Mutating a nanobody against a gamma-glutamylcyclotransferase AIG2-like protein

The target is a gamma-glutamylcyclotransferase AIG2-like domain-containing protein from Planctomycetia.

Target sequence: MTPSLLFAYGTLAPNGSKEAAAHGWVADAVRGRLFDLGPYPALVGHDDLNADWVEGFVRSVDPIELTRDLDPYEGVDEGLYRRVAVTTRASRLVWVYLYARPLPSQARGPLTRWKGLRTLPVPEHDSF

Starting nanobody, numbered sequentially like the target: QVQLQESGGGLVQAGGSLRLSCAASGSTLSRFDVGWYRQAPGKEREFVAAIAFGDRTEYRDSVKGRFTISRDNAKNTVYLQMNSLKPEDTAVYYCAADRKGTGGLYVYWGQGTQVTVSS

Modelled complex:
Amino acid sequence: MTPSLLFAYGTLAPNGSKEAAAHGWVADAVRGRLFDLGPYPALVGHDDLNADWVEGFVRSVDPIELTRDLDPYEGVDEGLYRRVAVTTRASRLVWVYLYARPLPSQARGPLTRWKGLRTLPVPEHDSF
Amino acid sequence: QVQLQESGGGLVQAGGSLRLSCAASGSTLSRFDVGWYRQAPGKEREFVAAIAFGDRTEYRDSVKGRFTISRDNAKNTVYLQMNSLKPEDTAVYYCAADRKGTGGLYVYWGQGTQVTVSS
């Protein structure tokens, strides 16, 4: 079975229910543990039946969009996120991006929802 | 490699408006998270506003309702509309573009544009 839906919980997600409805997203949830890394969230533990429900949104997605646009944005080739198929709380089969590296020590969580786009990291060496 | 060029800064009286532009060359901004940051003399650089790949926006609390970030993919440009400007908004404004999840490896910064708000 190949999903035709995308579940987004981070930087790909709409900002709230009003924006979601205006752009054809539907609220849903997936199993997992969600962490705030600062600039980005990390979802892990999707197959742990004891994990909490992580809130997010679902939309339809084109297979070409997944491979040409979304996978590169999510750094799939660099091993940052990996795309997996899961079943949501509303019984939808979806693609979801899971964090694929060890969680850093500053990760904060677990959370049920990632609340915003975080600030970009300031470089250690200012090249200005 | 992505090169970013800010423009639209200047001197404006309190209560006025400015629109900053961040034009990119070398790659399309539509695949990046793009943000505006600012730095006043003697202070740390601080987040102002961001627009994500999927057009999700976020604002620093002190500018919410006054500033609006937007993206024009056809022009490969991100804008910051700044209304109701206050003297505390005085800073150099920087545009930054990030490929998600690089931990700063692929963050590209512009050279900055000065915004001065006089009382």
């Amino acid at each position: 079975m190949t999903p035709s839906l995308l579940f987004a919980y981070g930087t790909l997600a709409p900002n709230g229910s009003k924006e979601a409805a205006a752009h054809g997203w539907v609220a849903d949830a997936v199993r997992g543990r969600l962490f705030d890394l600062g600039p980005y969230p990390a979802l892990v533990g999707h197959d742990d039946l004891n994990a909490d429900w992580v809130e997010g949104f679902v939309r339809s997605v084109d297979p070409i969009e997944l491979t040409r646009d979304l996978d590169p944005y999510e750094g799939v080739d660099e091993g940052l996120y990996r795309r997996v198929a899961v079943t949501t709380r509303a019984s939808r089969l979806v693609w979801v991006y899971l964090y694929a590296r060890p969680l850093p020590s500053q990760a904060r969580g677990p959370l049920t929802r990632w609340k915003g786009l975080r600030t970009l990291p300031v470089p250690e060496h200012d090249s200005f | 490699q992505v090169q970013l060029q800010e423009s639209g800064g200047g001197l404006v009286q309190a209560g006025g408006s400015l629109r900053l532009s961040c034009a990119a060359s070398g790659s399309t901004l539509s695949r990046f998270d793009v943000g505006w940051y600012r730095q006043a003399p003697g202070k740390e650089r601080e987040f102002v506003a961001a627009i994500a790949f999927g057009d999700r926006t976020e604002y620093r609390d002190s500018v919410k309702g006054r500033f609006t970030i937007s993206r024009d993919n056809a022009k490969n440009t991100v804008y910051l509309q700044m209304n109701s400007l206050k003297p505390e908004d005085t800073a150099v404004y920087y545009c930054a573009a990030d490929r998600k999840g690089t931990g700063g490896l692929y963050v590209y910064w512009g050279q900055g544009t000065q915004v001065t708000v006089s009382s």

All structures and binding changes here are computed by a predictive model, not measured.

Design 1 makes Gly54Thr + Lys100Met in the starting nanobody, the first incumbent. Gly54, in CDR2, grazes target Thr11. Lys100, in CDR3, hydrogen-bonds to target Thr11, lies against Tyr40, Tyr73 and Tyr81, and forms a salt bridge with Glu74. The pair is predicted to weaken binding. No reliable pose emerges; methionine's inability to keep the salt bridge may contribute, but neither mutation is isolated.

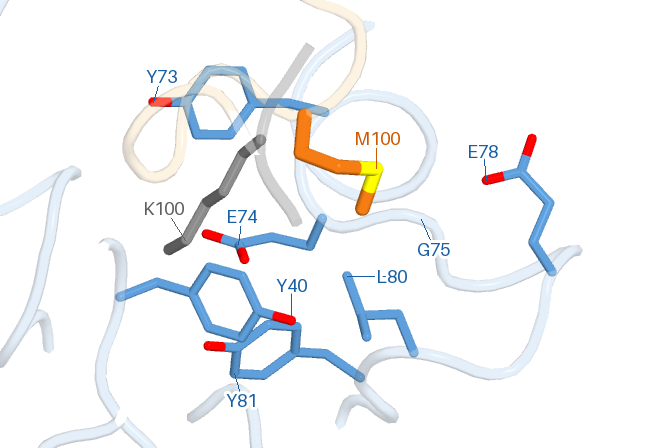
Lys100Met, with the old side chain gray and the new one orange, near target Tyr40, Tyr73 and Glu74 in blue. Here and below, any dashes link polar atoms that lie close in one sampled model; the description keeps to bonds found in a majority of the models.

Design 2 is Gly54Thr + Arg56Lys. Arg56, also in CDR2, hydrogen-bonds to the backbone of target Gly10 and touches Asn15 and Trp114. The result is a predicted loss, with the binder's placement uncertain. Lysine keeps the charge, so arginine's shape or glycine's flexibility may be what is missed.

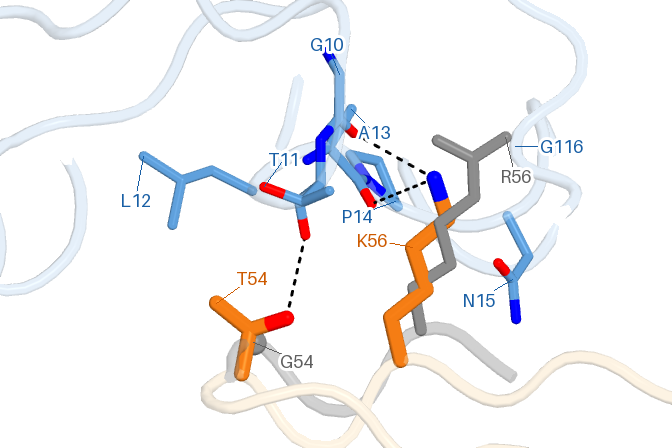
Gly54Thr + Arg56Lys beside target residues Gly10 through Asn15.

Design 3, Asp33Glu, lengthens a CDR1 residue that hydrogen-bonds to target Tyr73. Binding is predicted to weaken, and the complex cannot be modelled with confidence. Since the charge is unchanged, the site probably suits aspartate's shorter reach.

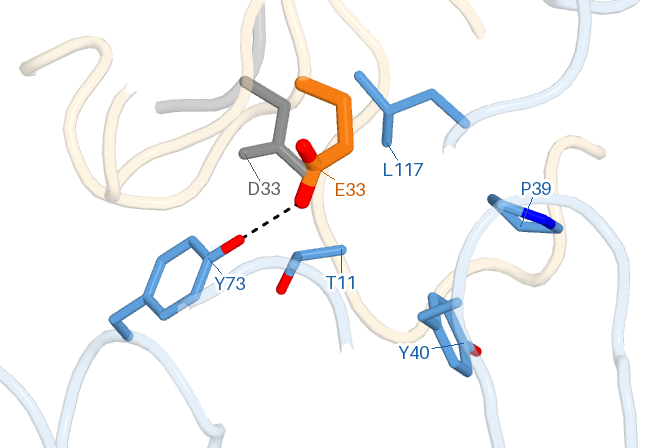
Asp33Glu near target Tyr40 and Tyr73.

Design 4, Gly54Glu + Arg56Gln, replaces the glycine near target Thr11 and the arginine bonded to target Gly10. A loss is predicted, without a dependable pose. Added bulk at position 54 or a more negative loop could be responsible.

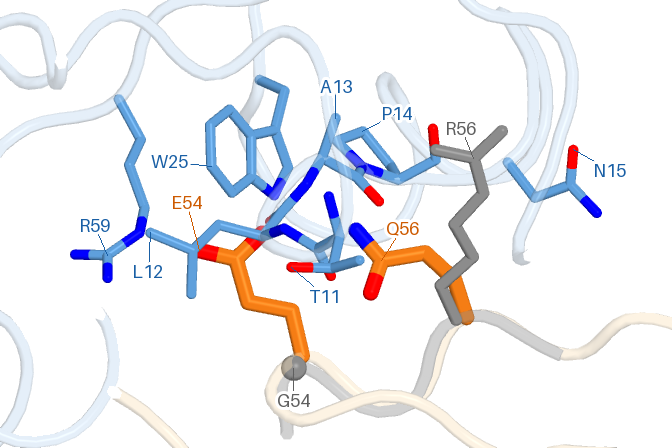
Gly54Glu + Arg56Gln, overlaid on the incumbent's pose, near target Thr11 through Asn15.

Design 5 is Phe53Asn + Ala96Asp. Phe53, in CDR2, nestles among target Leu12, Asp69, Leu70 and Tyr73, while Ala96, in CDR3, brushes target Leu120. These mutations are predicted to weaken binding and leave the pose unresolved. Both put polar groups near leucines, where shedding water may be costly.

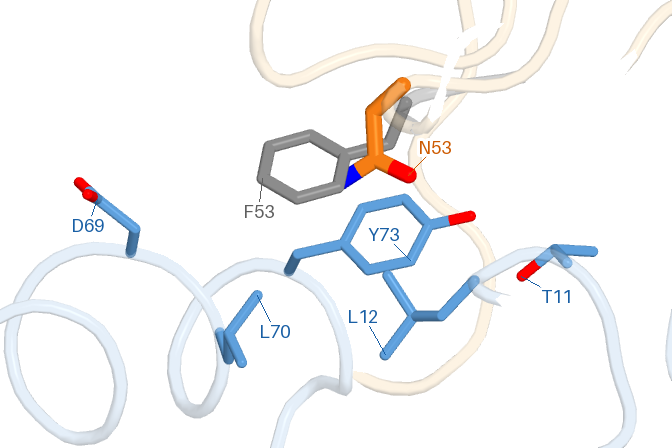
Phe53Asn, overlaid on the incumbent's pose, among target Leu12, Asp69, Leu70 and Tyr73.

Design 6, Lys100Trp, replaces the lysine that reaches among the target's tyrosines to Glu74. It gives a predicted loss and no trustworthy pose. Like methionine, tryptophan lacks a positive charge, which suggests that hydrophobic contact alone is insufficient here.

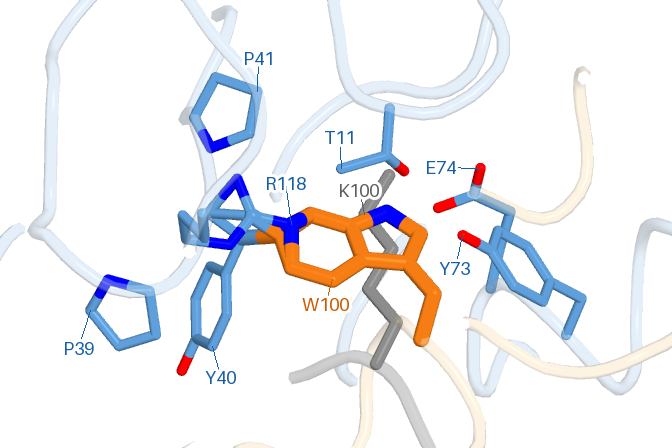
Lys100Trp near target Tyr40, Tyr73 and Glu74.

Design 7, Ala52Leu, enlarges a CDR2 residue that only just reaches target Thr11 and Leu117. The predicted gain is large, and this becomes the incumbent. Leu52 rests against target Thr11 and Arg118, plausibly filling space that alanine leaves empty. Binder Gly101 gains a backbone hydrogen bond with target Tyr73, although binder Arg31 loses its bond to target Arg68 and binder Lys100 its packing against target Glu74.

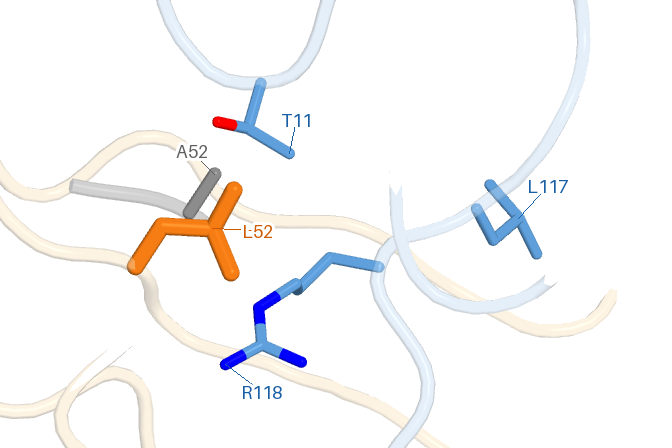
Ala52Leu beside target Thr11, Leu117 and Arg118.

Design 8 adds Val107Ile, at a CDR3 position touching target Leu120 and Pro121. Relative to the new incumbent, binding is predicted to weaken. Ile107 holds no consistent contact, and the backbone bond from binder Gly101 disappears. The extra carbon may fit poorly where valine sits.

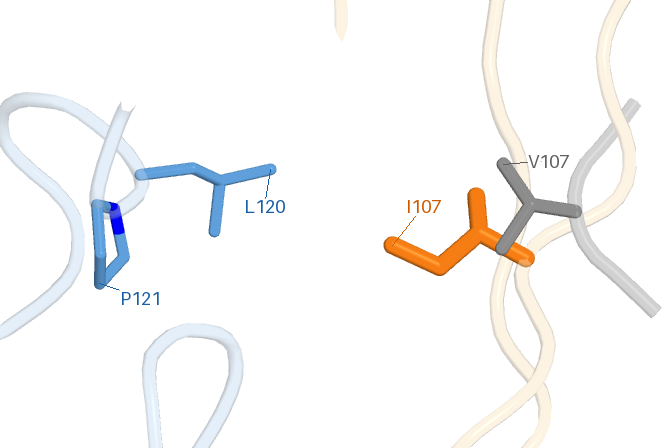
Val107Ile beside target Leu120 and Pro121.

Design 9 is Phe53Tyr + Val107Ile. In the incumbent, Phe53 touches target Asp69 and Tyr73, and Val107 target Leu120 and Pro121. The combination brings a predicted loss. Tyr53 adds contact with target Leu12 and Leu70 and a hydrogen bond to Glu65, but Ile107 retains only target Pro121. Binder Arg99 gains a hydrogen bond while Arg56, Thr57 and Gly101 each lose one. Isoleucine, unfavorable alone, may mask a useful tyrosine.

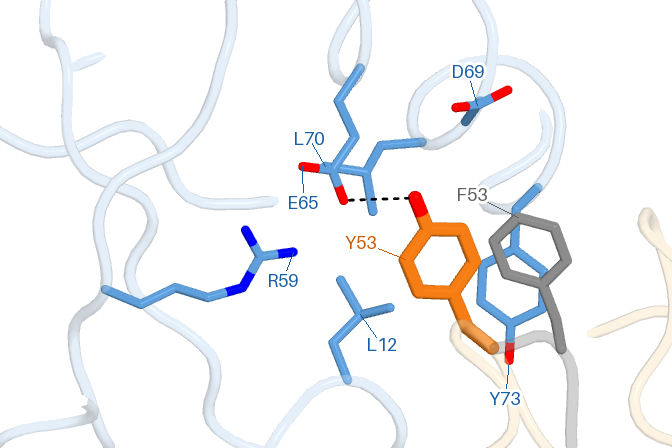
Phe53Tyr among target Leu12, Glu65, Asp69, Leu70 and Tyr73.

Design 10, Leu105Phe, changes a CDR3 residue with no lasting target contact. Predicted binding is essentially unchanged, and the incumbent stays. The ring also finds no regular partner, which probably explains the result.

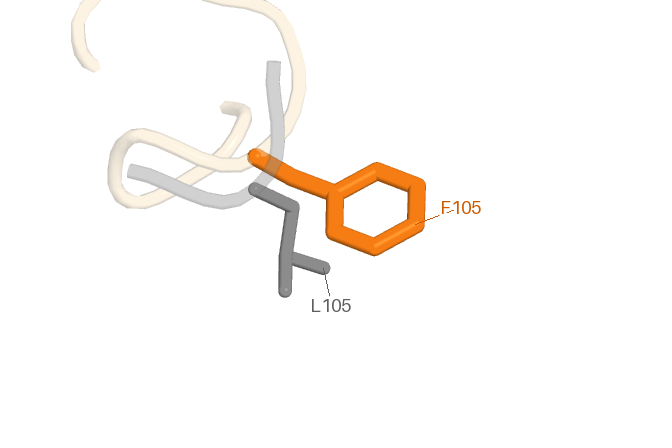
Leu105Phe, with no target residue close enough to show.

Design 11 is Arg56Ile. The incumbent's arginine hydrogen-bonds to target Asn15 and the backbones of Gly10 and Ala13. A large loss is predicted, and no convincing pose remains. Isoleucine's side chain cannot make those bonds, and its branching close to the backbone may hinder compensating packing.

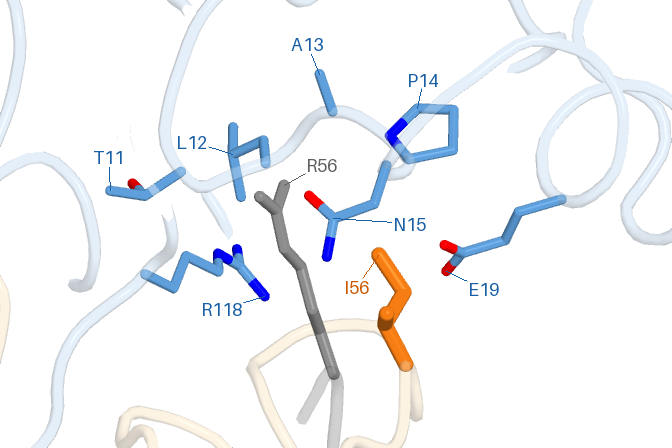
Arg56Ile near target Ala13, Pro14, Asn15 and Glu19.

Design 12, Ala97Phe + Gly103Phe, puts rings into CDR3, where Ala97 skims target Leu120 and Gly103 skims target Tyr40, Leu80 and Arg101. It is predicted to weaken binding greatly. Crowding or an altered loop shape is plausible, but with the pose uncertain, contacts cannot settle the cause.

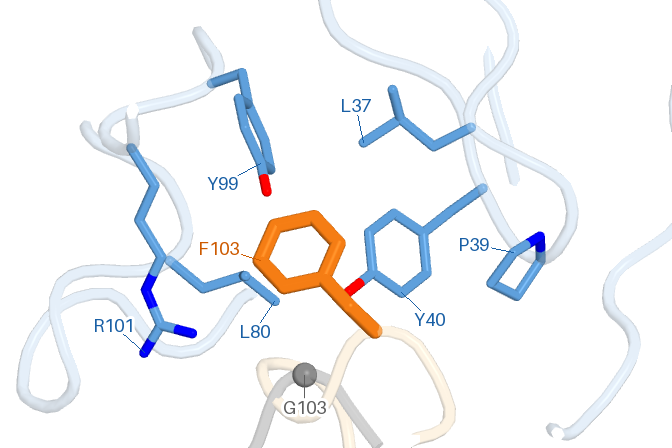
Gly103Phe, overlaid on the incumbent's pose, near target Tyr40, Leu80 and Arg101.

Design 13 is Asp98Ile + Leu105Phe. Asp98, in CDR3, forms a salt bridge with target Arg118 and touches Leu120; binder Leu105 has no stable partner. The pair is predicted to strengthen binding greatly and becomes the incumbent, with Leu52 retained.

The binder shifts. Ile98 meets target Pro39, Tyr40 and Leu120, and its backbone hydrogen-bonds to Tyr40. Phe105 settles against target Leu37, Pro39, Tyr40, Leu80 and Tyr81. Binder Asp33 trades a salt bridge with target Arg118 for a hydrogen bond to Tyr40, and framework Tyr37 loses its bond to target Leu120. Because Leu105Phe alone is neutral, Ile98 may permit a pose in which the ring reaches this hydrophobic patch, though Asp98Ile is not tested alone.

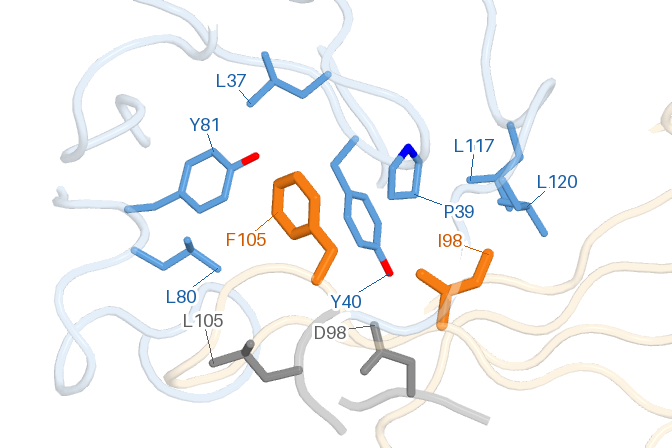
Asp98Ile + Leu105Phe with target Leu37, Pro39, Tyr40, Leu80, Tyr81 and Leu120.

Design 14 is Phe53Tyr + Arg56Leu + Tyr106Asp. Phe53 touches target Asp69 and Tyr73. Arg56 now bonds to the backbones of target Thr11 and Ala13 and pairs with Glu19, while binder Tyr106, in CDR3, makes no persistent contact. A predicted gain makes this the incumbent.

Tyr53 again adds target Leu12, Leu70 and a hydrogen bond to Glu65. Leu56 lies along target Leu12, Ala13 and Pro14, suggesting that suitably shaped nonpolar packing can replace arginine's bonds. Asp106 stays unengaged. Binder Glu58 gains a salt bridge to target Arg118, and framework Trp109 a bond to the backbone of target Pro121, while binder Ile98 loses its Pro39 contact and its bond to Tyr40. No single mutation can be credited.

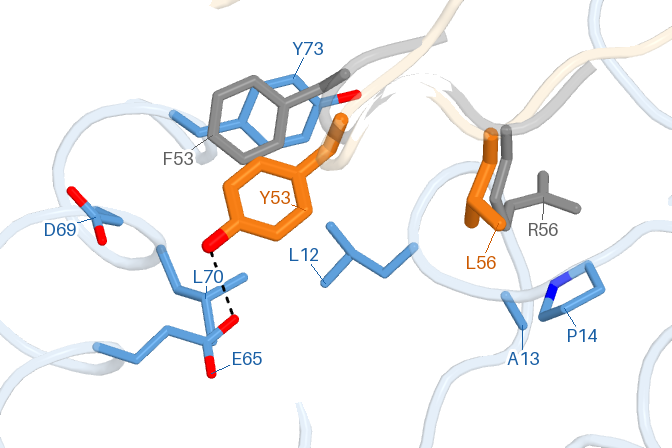
Phe53Tyr + Arg56Leu near target Leu12, Ala13, Pro14, Glu65 and Tyr73.

Design 15 is Glu58Leu + Gly101His. Besides pairing with target Arg118, CDR2's Glu58 touches target Asn15 and Gly116 and bonds to the Leu117 backbone. Binder Gly101 grazes target Glu78, Leu80 and Arg101. Binding is predicted to weaken. Leu58 still packs there but makes neither polar interaction, a plausible cause. His101 remains peripheral but may contribute, and binder Phe105 loses target Tyr81.

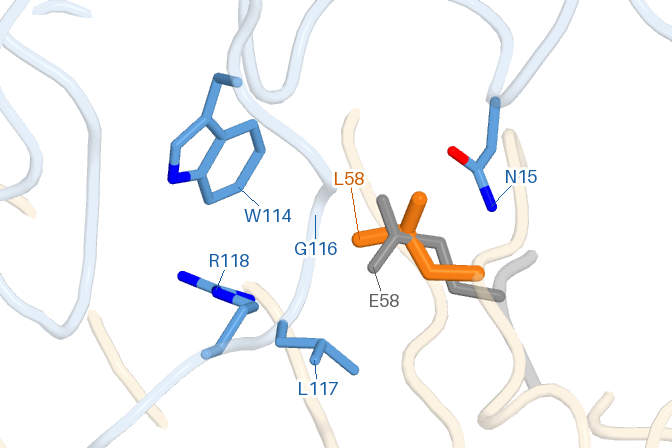
Glu58Leu near target Asn15, Gly116, Leu117 and Arg118.

Design 16, Glu58Ile + Ile98Val + Phe105His, changes the partner of target Arg118 and two residues covering target Tyr40. The predicted loss is large. In a shifted pose, Ile58 hardly reaches the target, Val98 leaves target Tyr40 for Leu120 and Pro121, and His105 touches target Pro39, Tyr40 and Pro121 but loses Leu37, Leu80 and Tyr81. Binder Asp33 also loses Tyr40. New framework bonds to the backbones of target Val122 and Pro123 apparently cannot repay the lost salt bridge and hydrophobic cover.

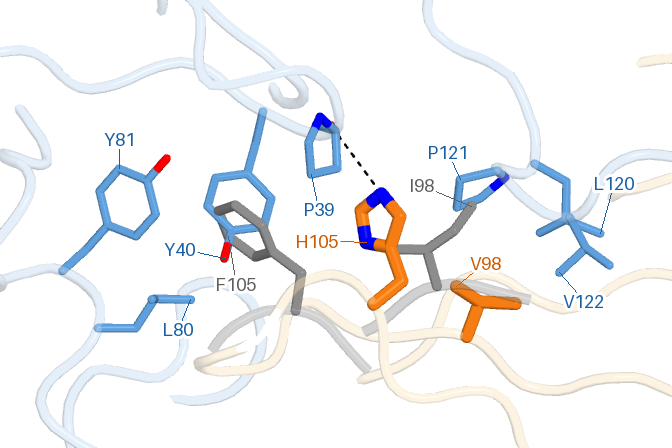
Ile98Val + Phe105His near target Pro39, Tyr40, Leu120 and Pro121.

Design 17 is Gly101Glu + Gly104Ser + Phe105Ser. Both CDR3 glycines lightly touch target Leu80 and Arg101, and binder Phe105 covers the hydrophobic patch. The outcome is a predicted loss. Neither serine holds a contact, Glu101 makes only glancing ones, and binder Asp33 and Ile98 lose target Tyr40. Despite new contacts from binder Leu52, Tyr59 and Lys100, removing the ring probably costs packing, although replacing the glycines may also matter.

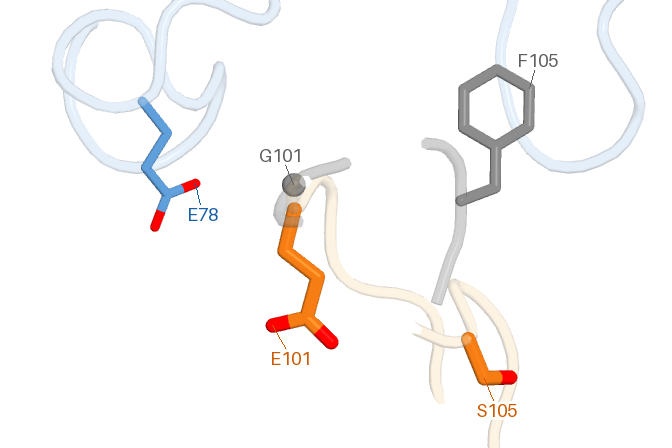
Gly101Glu + Phe105Ser with target Glu78, the incumbent overlaid on the new pose.

The best overall is design 14, carrying Ala52Leu + Phe53Tyr + Arg56Leu + Asp98Ile + Leu105Phe + Tyr106Asp. Its interface is modelled confidently, with a large predicted gain over the start.

Final sequence: QVQLQESGGGLVQAGGSLRLSCAASGSTLSRFDVGWYRQAPGKEREFVAAILYGDLTEYRDSVKGRFTISRDNAKNTVYLQMNSLKPEDTAVYYCAAIRKGTGGFDVYWGQGTQVTVSS

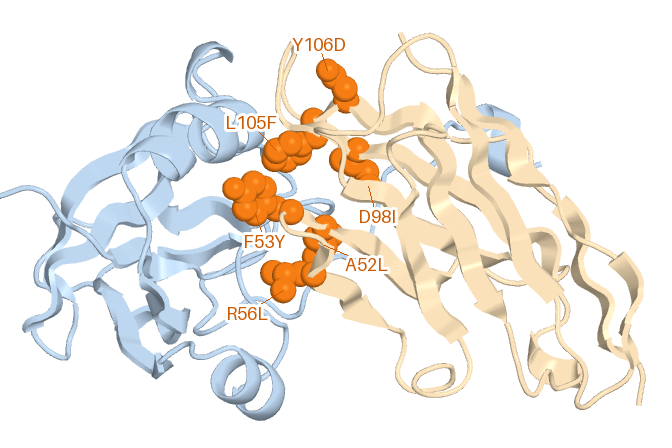
The final complex, with the target pale blue, the binder pale orange and the mutated side chains as orange spheres.

The predictions favor a binder that covers the surface around target Tyr40 with hydrophobic Ile98 and aromatic Phe105 together. In CDR2 they favor Leu52 against target Thr11 and an aromatic residue at 53 beside target Leu70 and Tyr73, with Tyr53 and Leu56 supported only as part of a combination. Binder Val107 and Trp109 cover target Leu120 and the nearby prolines. Around this packing, the favored charged residues are a short Asp33 for target Tyr40 and Tyr73, Glu58 for target Arg118, and Lys100 for target Glu74.

The predictions disfavor lengthening binder residues 33 or 107, isoleucine at 56 and tryptophan at 100. Less certainly, since the evidence comes from combined mutations, they also disfavor replacing Gly54, removing the charge at 58, placing rings at 97 and 103, and putting smaller polar side chains at 53 or 105.